The target is a tail assembly chaperone from Bacillales, or possibly one domain of it. Its site is a broad, mostly helical surface of aromatic and aliphatic side chains, with polar and charged residues among them.

Target sequence: MRELSWKDVFAVSRILKKMQIRFEYKEGMTMEQMGTAFFQAFIENIGEAETEVTKFFADLKGVKPAVIEKYTMKETLELIKELKEMPDLQSFFSLVSESMNQQP

The binder is a 92-residue minibinder whose long third helix makes most of the interface, supported by helices 1 and 2.

Starting sequence: ESFVEAAEEIFGKKLSEDDREMFDELVDEFDEDVKEIVEKAKESSDEEDRKYYRQLFINEMFLFLLLLAFVDAQLKLEEEEEEEEEEEEEEN

Predicted starting complex, target first:
Amino acid sequence: MRELSWKDVFAVSRILKKMQIRFEYKEGMTMEQMGTAFFQAFIENIGEAETEVTKFFADLKGVKPAVIEKYTMKETLELIKELKEMPDLQSFFSLVSESMNQQP
Amino acid sequence: ESFVEAAEEIFGKKLSEDDREMFDELVDEFDEDVKEIVEKAKESSDEEDRKYYRQLFINEMFLFLLLLAFVDAQLKLEEEEEEEEEEEEEEN
């Protein structure tokens, strides 16, 4: 799996925006309330970004999307674990957050 | 944690026992990470620190939901493949 780059910031931003995962902080909001709001938006829009998600992981693996579509669930979960172990994910998603906040 | 339990229920019931075990491990790691962030935010006496931990929580949520979206996309492909196999078996 290749390292994350600026193009991935924009790709993930598009995915999250398609699922309408948008942060609208209200003063006094708890982290539990924030998590519930994000999860609710995700569930309501879960199918809106499937193609983009598949393309994102395919590009990370350096393969065509059709290869990822043929992954078993075990291979899928192993790829997820590989991504979770990458360094600097917090910095990456901070950039994703900034990208989403700067776009209307 | 109600949304963590909901995620495990929604996706876990669609997974094999072996896949479910691996999925649950990933979800549990996320749950532990966000609980630590929440605890540190509660210990913070400074609004700048609380804003920092809020951003860390948001980042963890984005990662988690991205990974769940991938699991969902793959589950839908498996469901389509199973439906095609059932039709072939009935025709034979």

All structures and binding effects here are model predictions, and experiments could tell a different story.

The first mutant combines F57Y, F70L, D72H and Q74R, and the modelled interface improves. All lie in helix 3. H72 hydrogen-bonds to target E50, where aspartate had put like charges close together. Y57 adds a hydrogen bond to the backbone of target M31, and R74 trades glutamine's bonds to target I68 and T76 for bonds to the E69 and Y71 backbone. L70 keeps most of phenylalanine's packing. Better polar pairing is a plausible cause, though no replacement is isolated. This becomes the current lead.

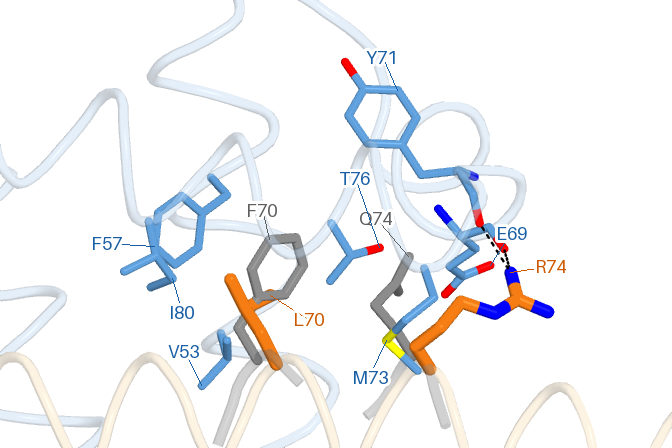
F70L and Q74R, with old side chains in gray, new ones in orange, and target residues including V53, F57, E69 and Y71 in blue. The close-ups each come from a single predicted structure, whose polar contacts are dashed; the text counts only contacts that most of the models share.

A6P, F11E, L26M and L63S together are predicted to be severely damaging. In helix 1, F11 lies against target F42, I43 and I46, whereas glutamate finds no lasting partner. In helix 3, S63 retains target F93 but loses L83 and K84. Lost hydrophobic packing probably contributes, and P6, although still against target F39, may strain its helix.

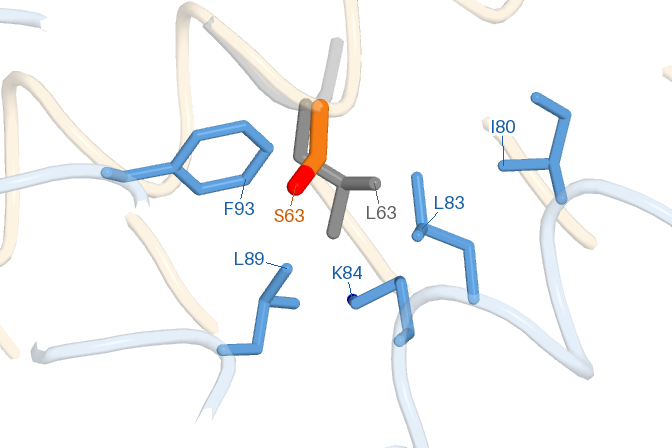
L63S beside target L83, K84, L89 and F93.

With L15F, L66E, L68R and L70W, predicted affinity is far lower. The binder cannot be placed reliably, so only the old contacts offer clues. L66 meets target I15 and F93, and L68 meets target F39 and F42, both poor surroundings for a charge. Tryptophan at 70 might also crowd its pocket.

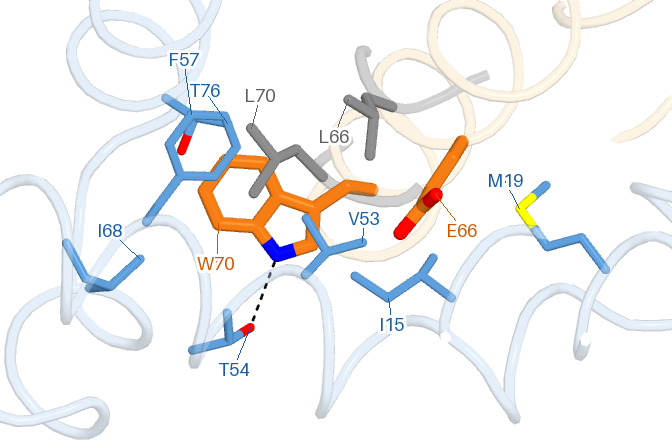
L70W and L66E with target I15, V53, F57 and T76.

The R54M and F62M mutant is predicted to be tolerated, with no clear gain, so the current lead stays. M54 keeps target M31 and exchanges M34 for Y25. M62 preserves the ring's contacts with target L16, F23, F93 and V96, losing S97, which suggests that this hydrophobic pocket does not demand an aromatic.

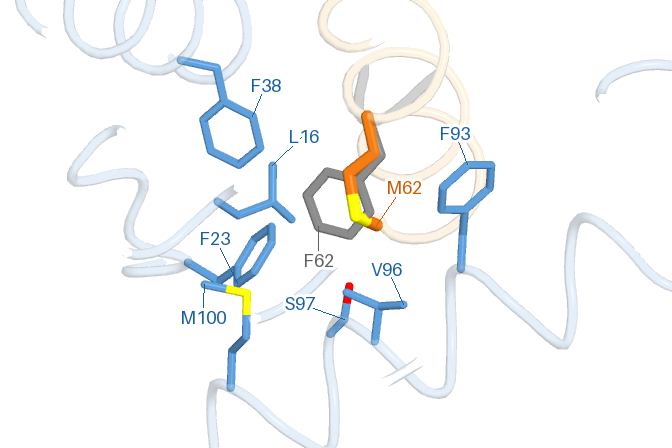
F62M among target L16, F23, F93 and V96.

Pairing F11I with N59V is predicted to destabilize the complex greatly. N59, in helix 3, hydrogen-bonds to target S94 and to both the backbone and side chain of Q90. Valine rests against target L89 and F93 but cannot make those bonds. Meanwhile I11 loses the target F42, I43 and I46 patch, perhaps for lack of reach. Either loss could dominate.

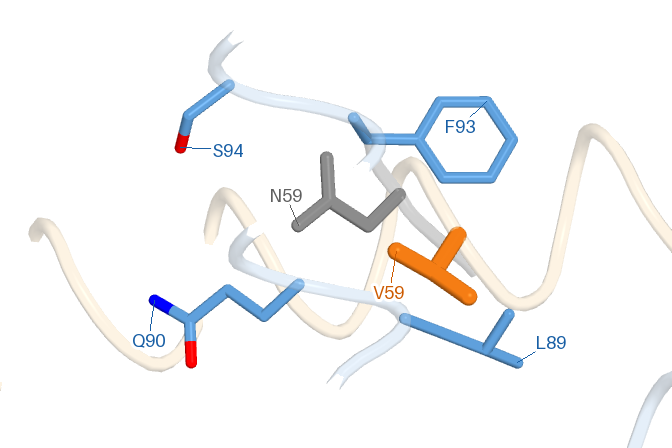
N59V next to target L89, Q90, F93 and S94.

M22F with L67M leaves predicted affinity about the same and is not kept. In helix 2, F22 covers target L77, E78 and K81 just as methionine does, while M67 takes over leucine's contact with target I80. Both replacements preserve nonpolar character and partners, which may be why little changes.

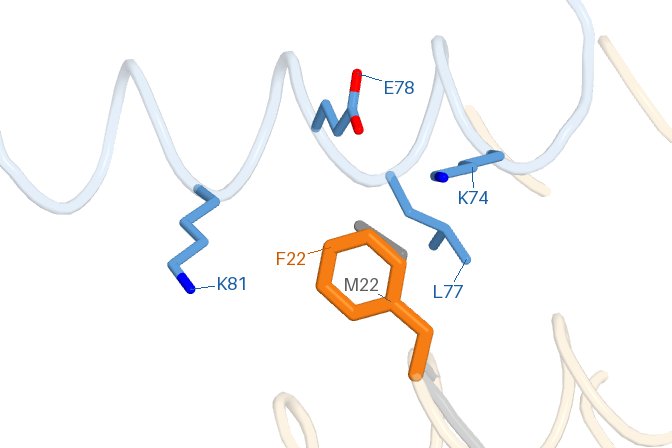
M22F with target K74, L77, E78 and K81.

The mutant carrying A7P, F23L, F62Y and L67Q underperforms badly in silico. P7 loses alanine's contact with target F39, and neighbouring helix 1 contacts go too, consistent with proline distorting the helix. Y62 brings a hydroxyl into a largely nonpolar pocket. Q67 gains a hydrogen bond to the backbone of target I80 and L23 still meets target L77, but these do not rescue the combination.

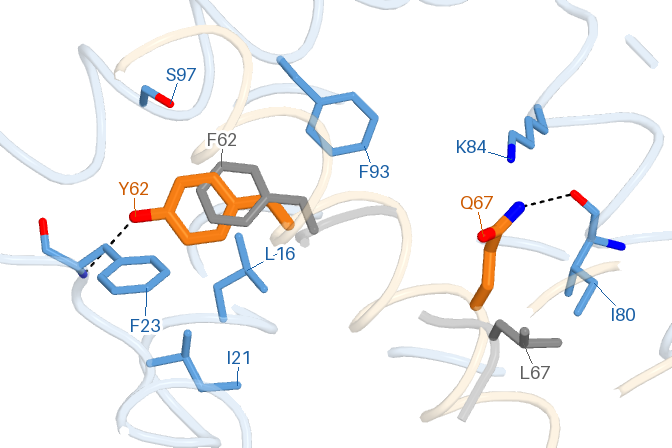
F62Y and L67Q with target L16, I21, I80 and F93.

When A69I and A73N are introduced, the modelled interface deteriorates. A69 touches only target V53, whereas isoleucine also reaches M19, F42, A49 and E50. N73 stays against target E50 without a hydrogen bond. The extra bulk on helix 3 may shift the binder, since helix 1 gives up some packing on target T36, F39 and I43.

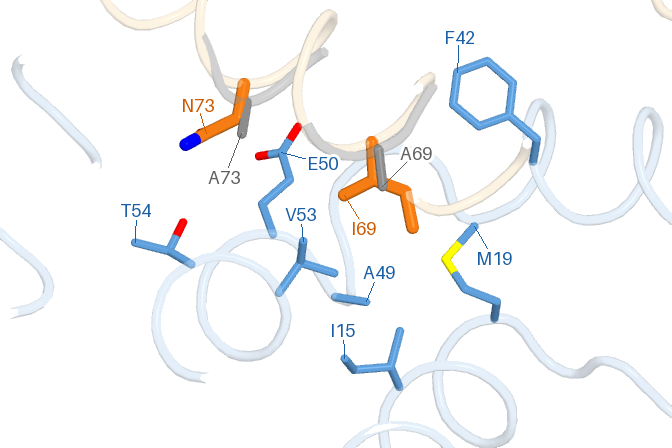
A69I and A73N among target M19, F42, A49, E50 and V53.

Y57F together with E60F is predicted to be highly damaging. Each replacement removes a hydrogen bond from helix 3. The binder's F57 still packs against target M31 but cannot bond to its backbone, and F60 only grazes target Q90, glutamate's former partner. These polar links may matter considerably, although their shares cannot be separated.

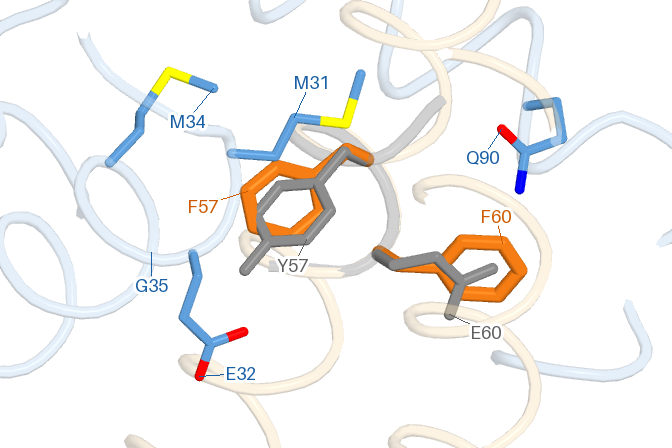
Y57F and E60F with target M31, M34, G35 and Q90.

Predicted affinity is lower for the mutant with F3W, M22R, L65M and L70M. R22 leaves target L77, E78 and K81 and settles near K74, a like charge. M70 loses leucine's contacts with target L79 and I80. W3 and M65 keep their predecessors' partners, so repulsion and thinner packing at 70 are the likelier causes.

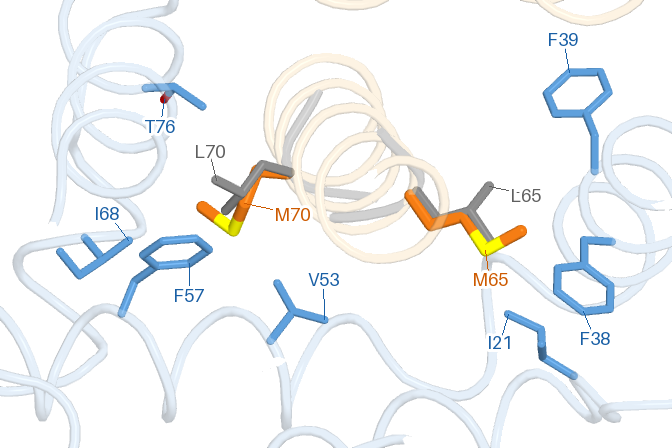
L70M and L65M with target I21, F38, V53, F57 and T76.

L56E, N59D, E60D and M61I, clustered in helix 3, are predicted to destabilize the complex strongly. The hydrogen bonds to target Q90 and S94 disappear: D59 lacks asparagine's donor group, and D60 is presumably too short. E56 hardly reaches target Q90, and I61 keeps target F38 but loses G35. Polarity alone seems insufficient here without the matching donors and reach.

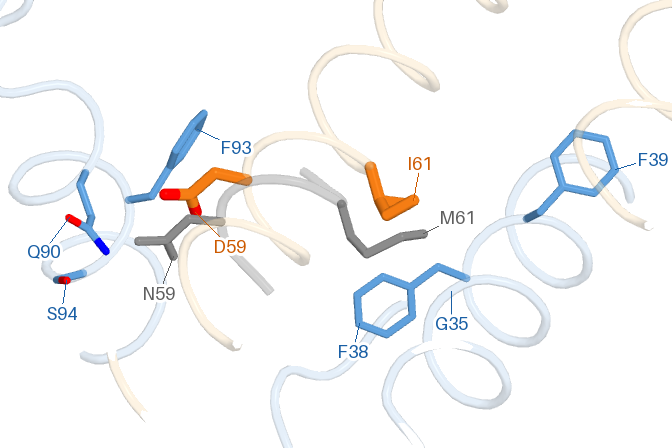
N59D and M61I beside target G35, F38, Q90 and S94.

The A73I and L77K mutant outperforms the current lead in silico. Far along helix 3, I73 keeps alanine's contact with target E50 and extends to V53, a natural partner for a branched hydrocarbon. K77 largely lets go of target E69, though it could offer some longer-range attraction. The added packing is the more visible explanation, but both replacements pass together into the new current lead.

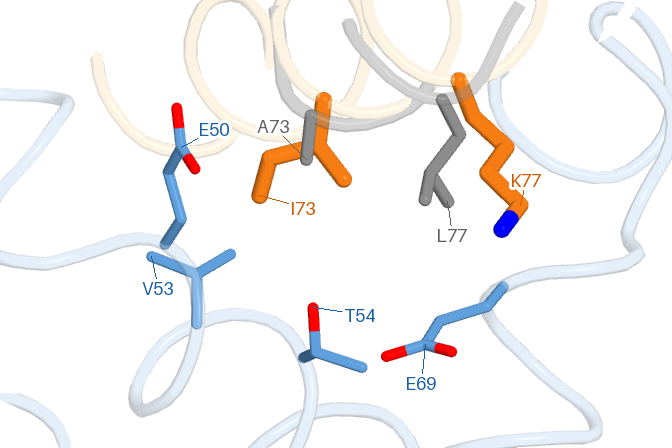
A73I and L77K with target E50, V53, T54 and E69.

With F3E, E29R, V38S and Y57D, the modelled interface deteriorates sharply. R29 forfeits the salt bridge to target K84, S38 no longer holds target M31 and E32, and D57 loses tyrosine's hydrogen bond along with target M34 and G35. E3 forms hydrogen bonds to target T36 but abandons F39. The new bonds apparently cannot repay losses spread over every helix.

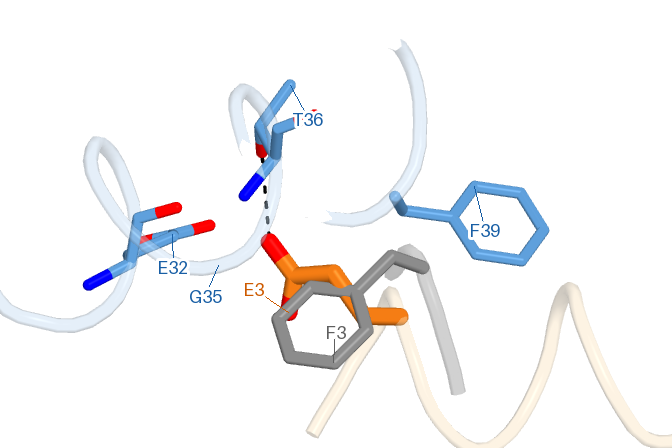
F3E near target E32, G35, T36 and F39.

E8K and E86T are predicted to be neutral and are not carried forward. Position 8 in helix 1 and position 86 in the acidic end of helix 3 make no persistent target contact before or after, which probably explains the indifference.

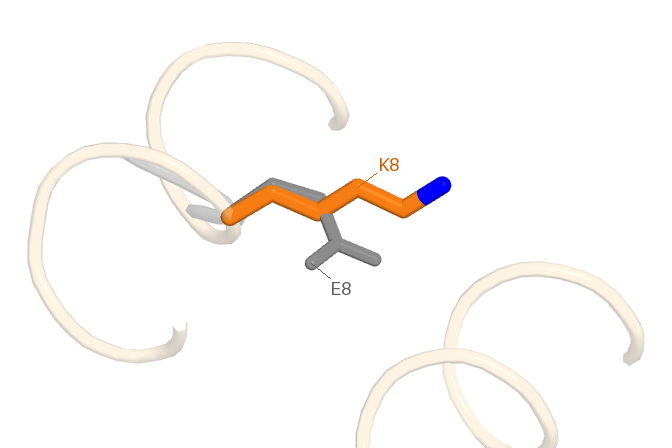
E8K, with no target residue close enough to be drawn.

Combining F3M with F62K lowers predicted affinity. M3 retains target G35, T36 and F39, so suspicion falls mainly on K62. It hydrogen-bonds to target S97 and lies along L16, F93 and M100, but loses target F23, F38 and V96. That bond may not cover the cost of putting a charge in a greasy pocket.

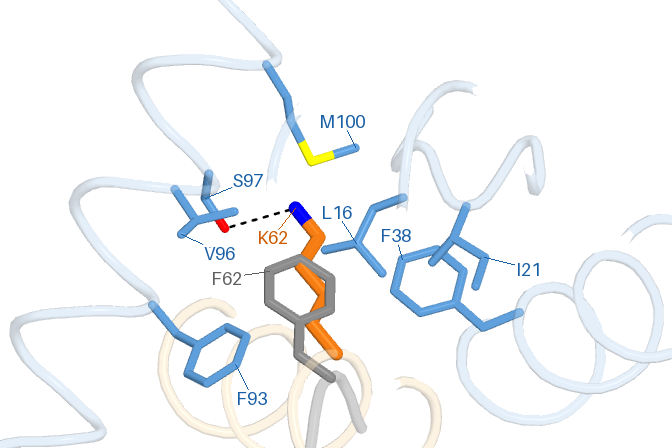
F62K among target L16, F38, F93, S97 and M100.

The mutant with D18E, F62L, L65I and R74Q underperforms by a wide margin in silico. Q74 exchanges arginine's hydrogen bonds to the backbone of target E69 and Y71 for bonding to the I68 backbone, and the binder's Y57 loses its bond to target M31. L62 gives up target V96 and S97, I65 adds target M19 and I21, and E18 stays off the interface. The altered hydrogen bonding may contribute, but the contacts do not fully explain so large a drop.

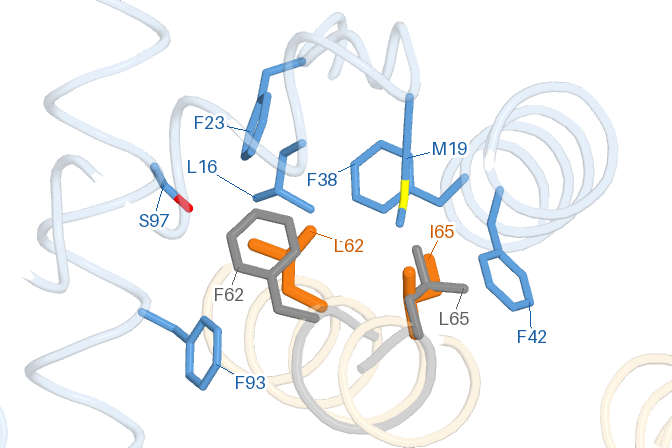
F62L and L65I with target L16, M19, F38, F42 and F93.

F30E, D33N, F62L and A69G are predicted to be damaging as a set. E30 gains a salt bridge to target K84, N33 remains without a partner, and L62 still occupies its pocket. G69 retains little of alanine's packing on target V53, and glycine may also loosen helix 3, although the cause is not isolated.

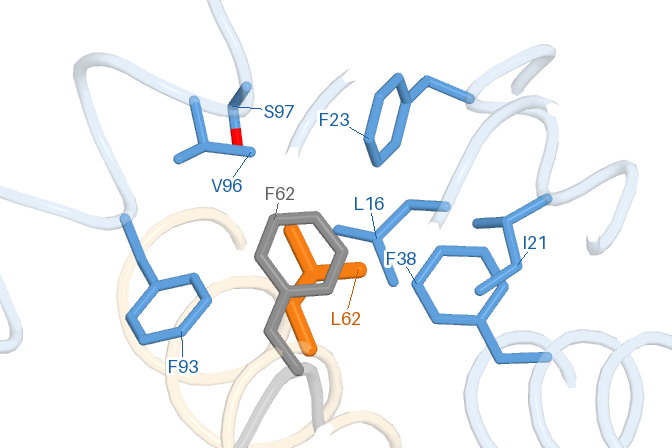
F62L among target L16, I21, F23, F38 and F93.

K42R, R54M, F62L and L63F are predicted to be tolerated, without displacing the current lead. R42 is off the interface and M54 keeps target M31. L62 holds target L16, F23, F38 and F93, while F63 trades target L89 for I80. Since leucine is acceptable at 62 here, the other F62L mutants probably owe much of their decline to the accompanying replacements.

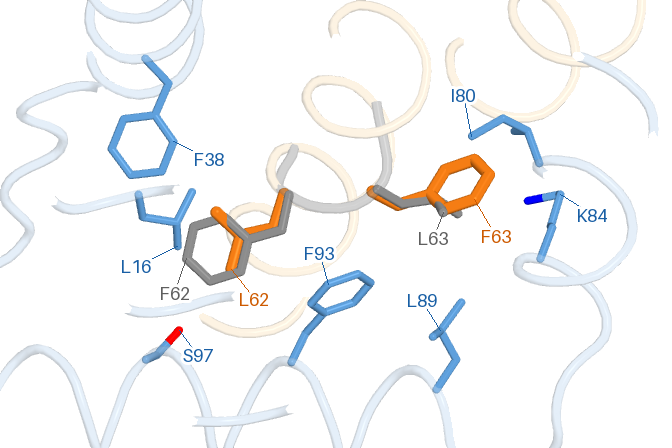
F62L and L63F with target L16, F38, I80, K84 and F93.

The best design overall is the lead established by A73I and L77K, which also carries F57Y, F70L, D72H and Q74R. Its predicted affinity is higher than that of the starting design, and its interface is modelled with confidence.

Final sequence: ESFVEAAEEIFGKKLSEDDREMFDELVDEFDEDVKEIVEKAKESSDEEDRKYYRQLYINEMFLFLLLLALVHIRLKKEEEEEEEEEEEEEEN

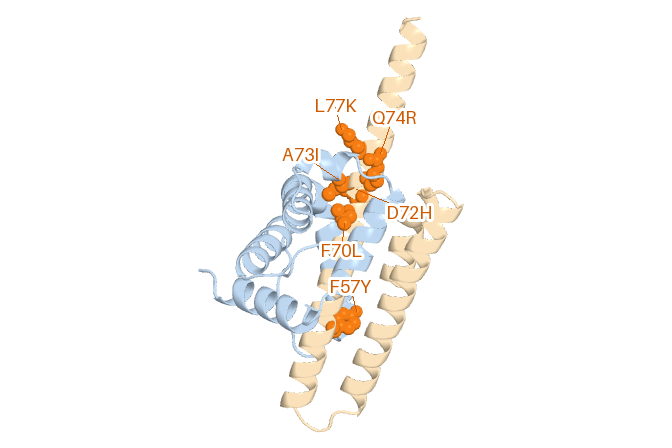
The whole final complex, with the target in pale blue, the binder in pale orange and side chains that differ from the start as orange spheres.

Against this target, the predictions favor a continuous nonpolar face on helix 3, built from I58, M61, F62, L63, L65, L66, L67, L68 and L70. There is some freedom within that chemistry: methionine or leucine is tolerated at 62, phenylalanine at 63 and methionine at 67. Beside target V53, the preferred combination is a small alanine at 69 and a larger isoleucine at 73. The supporting helices supply F3 against target F39, F11 against target F42 and I43, a hydrophobic residue at 22 against target L77, and E29 opposite target K84.

The predictions also favor specific polar partners along that face: N59 and E60 for target Q90, Y57 for the backbone of target M31, H72 and K76 for target E50, and R74 for the backbone of target E69 and Y71. They disfavor charges in the hydrophobic patches, like charges facing each other, proline in helix 1, glycine at 69 and smaller side chains at 11 or 63. Because the replacements come in groups, each preference is an inference, but the best modelled interfaces are those that add hydrogen bonds while keeping the hydrophobic packing largely intact.